# Shaping a minibinder against a Rhodobacterales succinate dehydrogenase

The target is succinate dehydrogenase from Rhodobacterales, possibly just one domain of it. The binding site is mostly helical, with flanking loops, and the binder is a 77-residue miniprotein.

Target sequence: MRGVLLLAVLVLAACATEEPEQPPIYELSAAAIVRALYPGINAPPVAACIVDNASAEEIDVLATTNSESNADRFDMVELVLAREGTQSCIEAKNVTFPEVI

Starting binder: PEVLVVYDEENPTFIIIRKIKDNLYALSVYDYYNEEVMSATVEYEDGKITIIKTDSDDEEEVIEIAEEMLEDYGFAQ

Predicted structure:
């Protein structure tokens, strides 16, 4: 069979030229939880570290941003924060953790 | 301390409410650039919200957000 159209190729290349400043929703979710746990922290780099060390299933939990998932999201962030990979990532970014009241 | 974090898709913001003590709550809102866009301290008693302090010029919006978190999501049990 011949005559297959190759129209889809050009669309993907066009999207690569824009650099969005908005992080993915699951990273913003992690940042919000980090702010809730450590008020005053520089949360964005910590959230990036959390996402980098989270499994796909854990990221799916972070993407559930409703009130019903609130406890699960907090437990997930604390679990990922405790990982050696996450702590090493945070240390490399020189983030200072504030005293939790 | 008790805390609730939810996402508002309409204004793409994350809303954080924390219970400070009985009837007293701290409210913070962050936009999709991780920037704080509103901060408030509110009292809540018998379905009535009183703003103790806020950095917002739109106090009606503060009340609406606080009411959603405290009553609609049930944070003030």

The binder's first strand runs along target T65, S67, N70 and F74, held partly by backbone hydrogen bonds. Its second strand lies across the target helix bearing I25, L28, A32 and A36, while its third strand and the following loop meet target R35 and Q22.

All structures and outcomes here are computed, and none has been checked by experiment. Each round changes the running best and is compared with it.

## Round 1: F14L

Will the target be bound less tightly after F14L?

Prediction: Yes, less tightly.

Binder F14, on the second strand, spreads its ring over target I25, L28, S29, A32 and T65. Leucine stays nonpolar but loses I25 and T65, which suggests it is too short to span the patch. The starting design remains the running best.

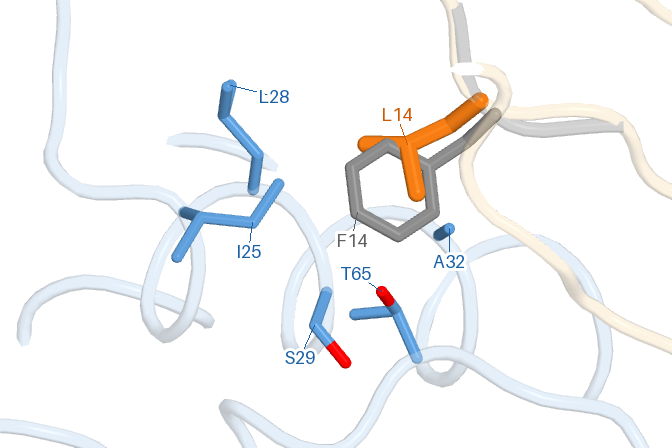
F14L beside target I25, L28, S29, A32 and T65, with the old side chain gray, the new one orange and target residues blue. Each close-up shows one of several predicted models, with close polar atoms joined by dashes; the discussion ignores those that don't recur across predictions.

## Round 2: Y32N

Before Y32N goes on an order sheet, does it hurt binding?

Prediction: No, it actually helps.

In the binder's loop, tyrosine rests against target Q22. Asparagine keeps that contact and adds target L28, while binder I16 picks up target R35. The smaller side chain may let this region settle closer. Y32N joins the running best.

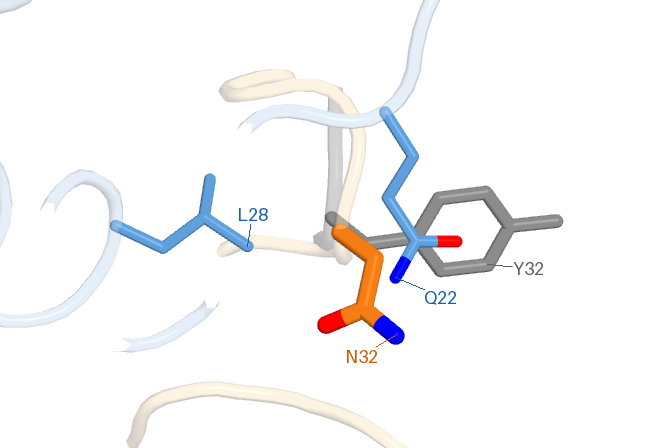
Y32N with target Q22 and L28.

## Round 3: I16N

Does I16N damage the interface?

Prediction: Yes, binding likely suffers badly.

Binder I16, on the second strand, sits against target A32, R35 and A36. With asparagine, no reliable bound arrangement emerges. The alanines' methyl groups offer an amide no hydrogen bonds, so it probably makes a poor substitute for isoleucine's snug hydrocarbon. I16 stays.

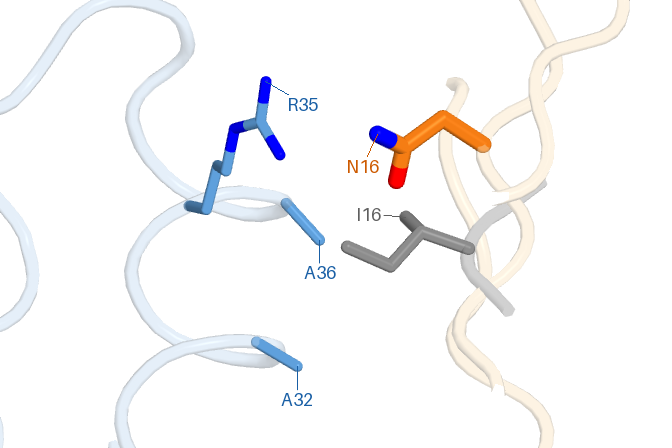
I16N with target A32, R35 and A36.

## Round 4: V6I/F14Y

In what direction, if any, does V6I/F14Y move binding?

Prediction: Downward.

On the first strand, binder I6 adds target N66 to valine's contact with S67. Binder Y14 hydrogen-bonds to the backbone of target I25 but no longer packs against I25 or T65. Binder V5 also loses target A32, and binder Y33 loses target E21. The new bond may not repay the lost packing, though neither change can be blamed alone. Both are dropped.

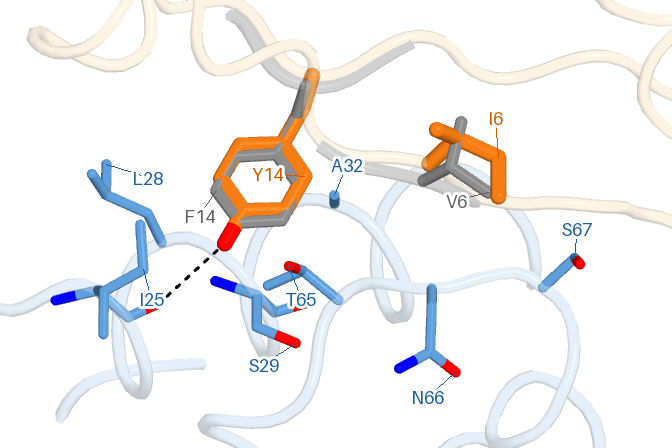
V6I/F14Y with target I25, L28, S29, A32, T65, N66 and S67.

## Round 5: Y33L

Is Y33L harmful or helpful?

Prediction: Neither, apparently.

Binder loop residue Y33 lies along target P20, E21 and Q22, whereas leucine reaches only Q22. Next door, binder N32 gives up target L28 and gains a hydrogen bond to Q22. Either these shifts cancel or the ring contributes little. The running best keeps Y33.

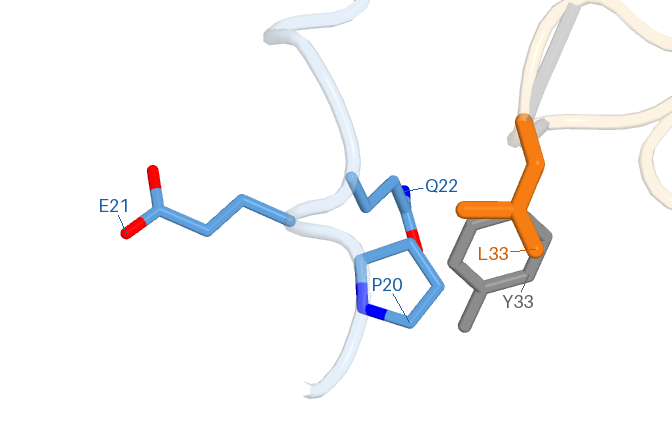
Y33L with target P20, E21 and Q22.

## Round 6: I16R

Does I16R loosen the binder's hold?

Prediction: Yes, greatly.

Isoleucine's contacts with target A32, R35 and A36 give way to a complex that cannot be modelled with confidence. Arginine brings a long, positive side chain to a small nonpolar spot beside the target's own arginine, so size and charge may both count against it. It is discarded.

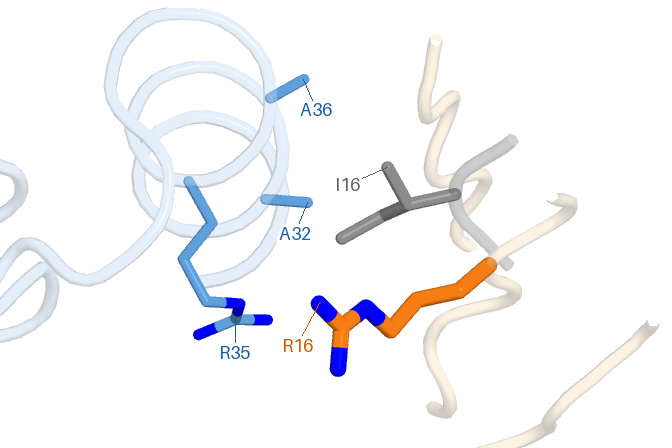
I16R with target A32, R35 and A36.

## Round 7: P1I/Y30R

Would ordering P1I/Y30R mean giving up some binding?

Prediction: Yes, binding suffers severely.

Binder P1 has no consistent target contact, while Y30, on the third strand, lies against target R35. The variant has no dependable placement. Swapping an aromatic partner for a like charge is a plausible cause, but P1I comes with it and cannot be cleared. Neither is kept.

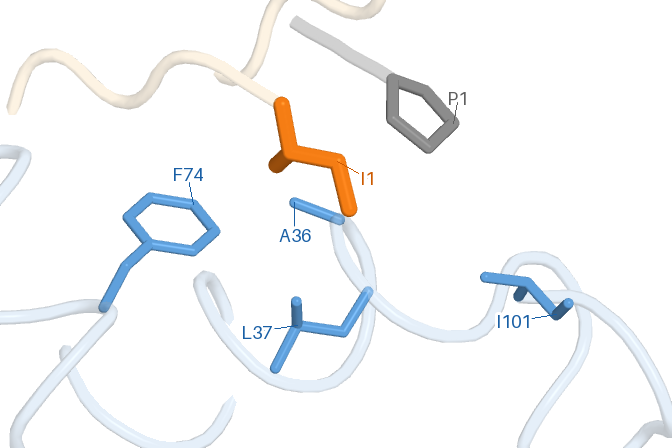
P1I, laid onto the earlier design's pose, with target A36, L37, F74 and I101.

## Round 8: Y30W/G74N

Is the interface damaged by Y30W/G74N?

Prediction: No, it likely benefits.

Binder W30 meets target R35 just as tyrosine does, and binder loop position 74 makes no steady contact before or after. The contacts alone don't explain the gain. Tryptophan's broader ring may suit arginine's flat, charged end, but G74N could also contribute. Both enter the running best.

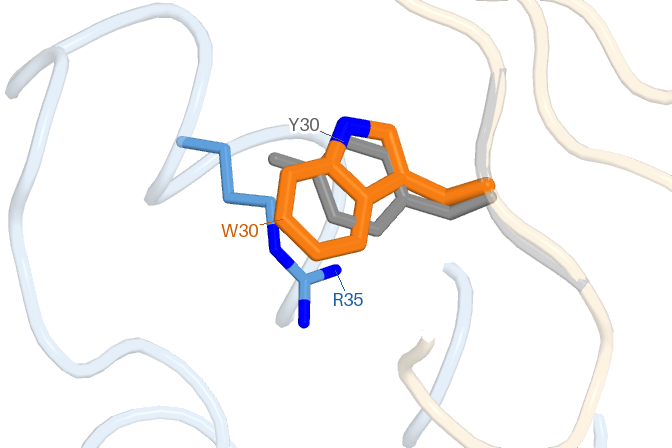
Y30W with target R35.

## Round 9: F14R/I16M/N32W

Which way does F14R/I16M/N32W push binding?

Prediction: Steeply downward.

In the running best, binder F14 covers the patch around target L28, I16 touches target A32, and N32 meets target Q22 and L28. The variant yields no trustworthy complex. Charge on a largely nonpolar patch, a reshaped position 16 and extra loop bulk are all suspects. None is carried forward.

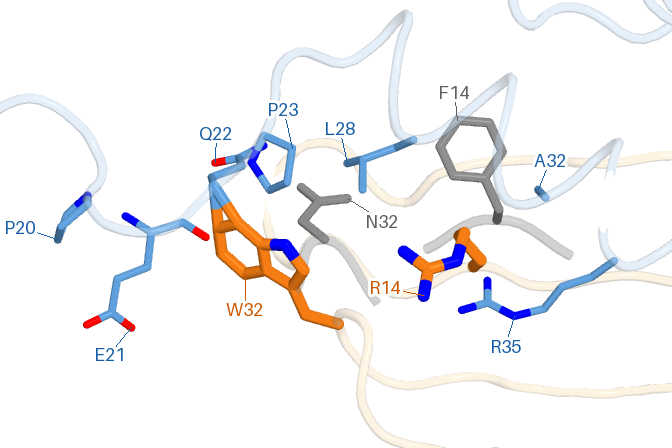
F14R and N32W with target P20, E21, Q22, P23, L28, A32 and R35.

## Round 10: P1H/V3S

Does P1H/V3S help or harm?

Prediction: Neither, it seems.

Unlike proline, binder H1 packs against target A71 and F74 and hydrogen-bonds to D75 and the A71 backbone. On the first strand, binder S3 preserves valine's contact with target F74 and backbone bond to N70. Binder V5 and R18 gain target I33 and P39, respectively, while binder Y73 loses target S67. Extra contacts evidently need not improve the prediction, and the running best stands.

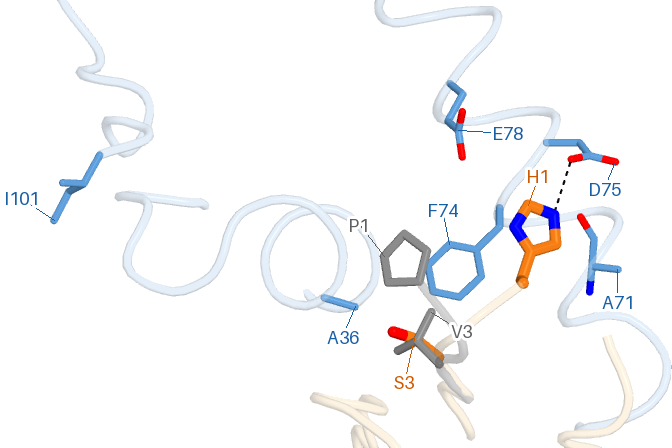
P1H/V3S with target A36, A71, F74, D75, E78 and I101.

## Round 11: F14Q/N32M

Will binding be weaker after F14Q/N32M?

Prediction: Yes, weaker.

Binder Q14 holds target L28 and A32 but lets go of I25, S29 and T65. Binder M32 keeps target Q22 and loses L28. The shrunken coverage at position 14 echoes F14L, although either change could be responsible. Both are set aside.

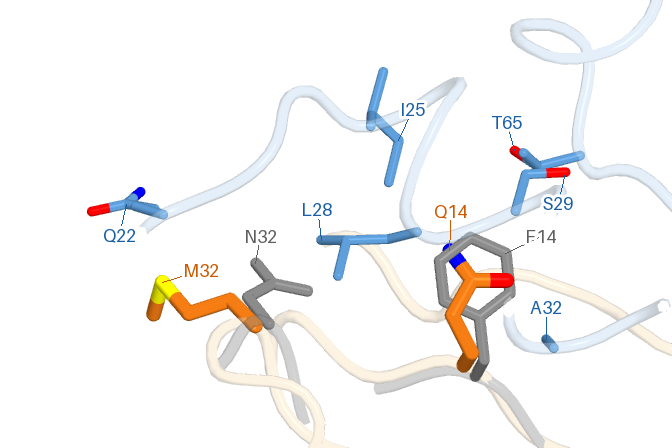
F14Q/N32M with target Q22, I25, L28, S29, A32 and T65.

## Round 12: P1A/V5L/N32L

Before we order P1A/V5L/N32L, does it cost any binding?

Prediction: No, it's essentially neutral.

Binder A1, like proline, makes no steady contact, and L32 matches asparagine's partners. On the first strand, binder L5 gains target A32 and I33 but loses the backbone bond to R73. Binder V3 loses its bond to target N70, and L4 leaves target S67 and N70. Added packing, including binder R18 on target P39 and Y33 on target P20, may offset a looser strand. The running best is unchanged.

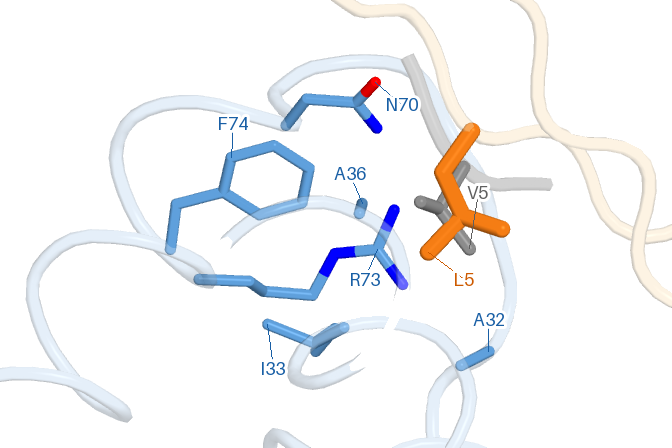
V5L with target A32, I33, A36, N70, R73 and F74.

## Round 13: L4A/V5I/F14I

Does L4A/V5I/F14I undermine the interface?

Prediction: Yes, binding likely suffers heavily.

Beforehand, binder L4 rests on target S67 and N70, V5 bonds through its backbone to target N70 and R73, and F14 spans target I25 to T65. Afterwards, the binder's position is uncertain. Trimming positions 4 and 14 while enlarging 5 may unsettle both strands, but the effects can't be separated. All are dropped.

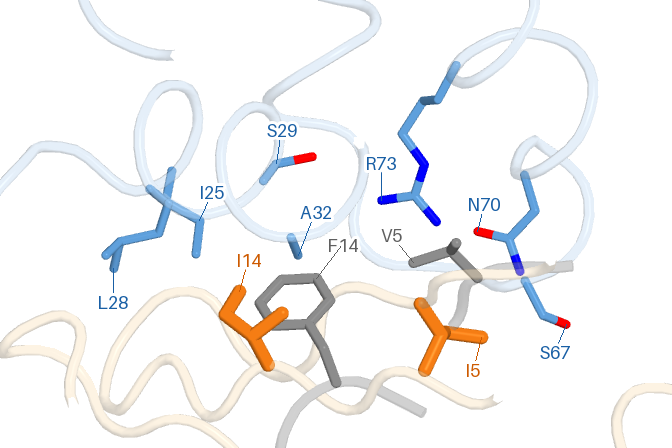
V5I and F14I with target I25, L28, S29, A32, S67, N70 and R73.

## Round 14: I16L

Where does I16L take binding, if anywhere?

Prediction: Far downward.

Binder I16 rests on target A32, and with its isomer leucine no convincing complex forms. Being nonpolar is apparently not enough. Isoleucine branches right beside the backbone, which favors a strand and may fit this spot closely. Asparagine, arginine and methionine also lack that branch. I16 stays.

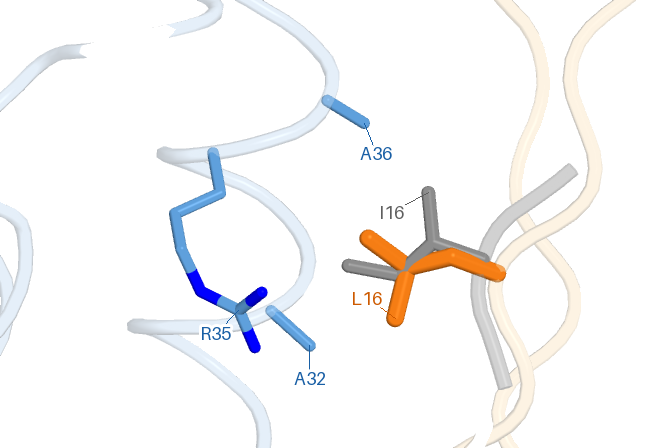
I16L with target A32, R35 and A36.

## Round 15: V6T

Is V6T a help or a hindrance?

Prediction: A hindrance, apparently.

Threonine resembles valine with a hydroxyl replacing a methyl. At binder position 6, it trades packing against target S67 for a hydrogen bond to the target T65 backbone, while binder V5 gains target I33. The bond may not cover the cost of lost packing and of taking a hydroxyl out of water. V6 is retained.

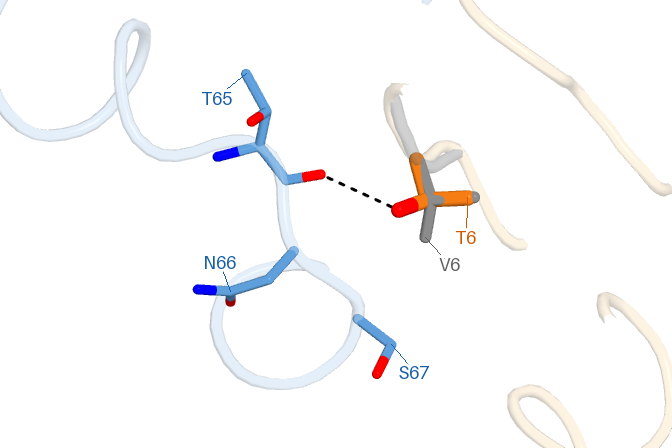
V6T with target T65, N66 and S67.

## Round 16: V3F/F14M/I52L

Is the target held less tightly after V3F/F14M/I52L?

Prediction: No, more tightly.

Binder F3 keeps valine's contact with target F74 and backbone bond to N70, and extends to target A36 and L37. Flexible M14 preserves phenylalanine's whole footprint, including target I25 and T65. Position 52, on the fifth strand, has no steady contact either way. Binder V5 gains target I33, and R18 gains target P39. Broader nonpolar packing is a plausible explanation, though no single change can claim the gain. All are kept.

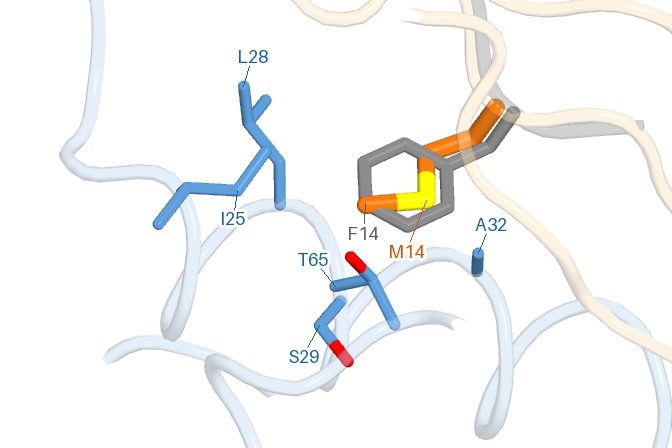
F14M with target I25, L28, S29, A32 and T65.

## What this target wants

The overall best design carries V3F/F14M/Y30W/Y32N/I52L/G74N. It is predicted to bind far better than the start, with a confidently modelled interface.

Final binder: PEFLVVYDEENPTMIIIRKIKDNLYALSVWDNYNEEVMSATVEYEDGKITILKTDSDDEEEVIEIAEEMLEDYNFAQ

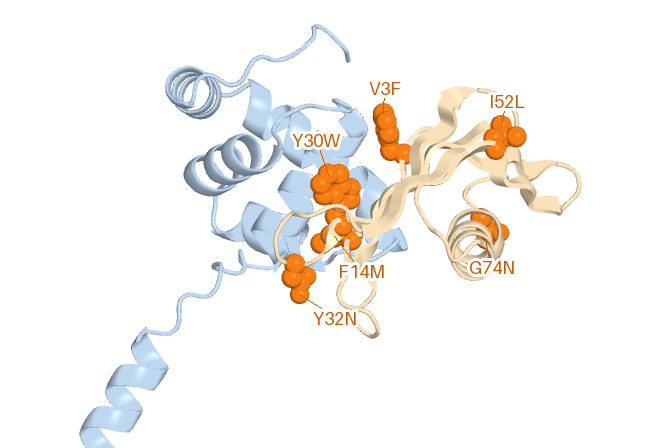
The final complex, with the target pale blue, the binder pale orange and side chains that differ from the start as orange spheres.

The predictions favor a largely nonpolar face on the binder's first two strands, with positions 3, 5 and 7 making backbone hydrogen bonds to the target. Binder position 16 looks strictest: keep isoleucine over target A32 and A36, since even leucine fares far worse. Position 14 appears to need a nonpolar side chain that reaches both target I25 and T65, as phenylalanine and methionine do. Valine is preferred to threonine at position 6.

The best design also places aromatic rings at binder position 3, near target L37 and F74, and at 30, against target R35, though neither change is tested alone. In the binder's loop, asparagine is favored over tyrosine at 32, while 33 tolerates leucine.

The models argue against shortening position 14, trading packing for a lone hydrogen bond, or bringing positive charge close to target R35.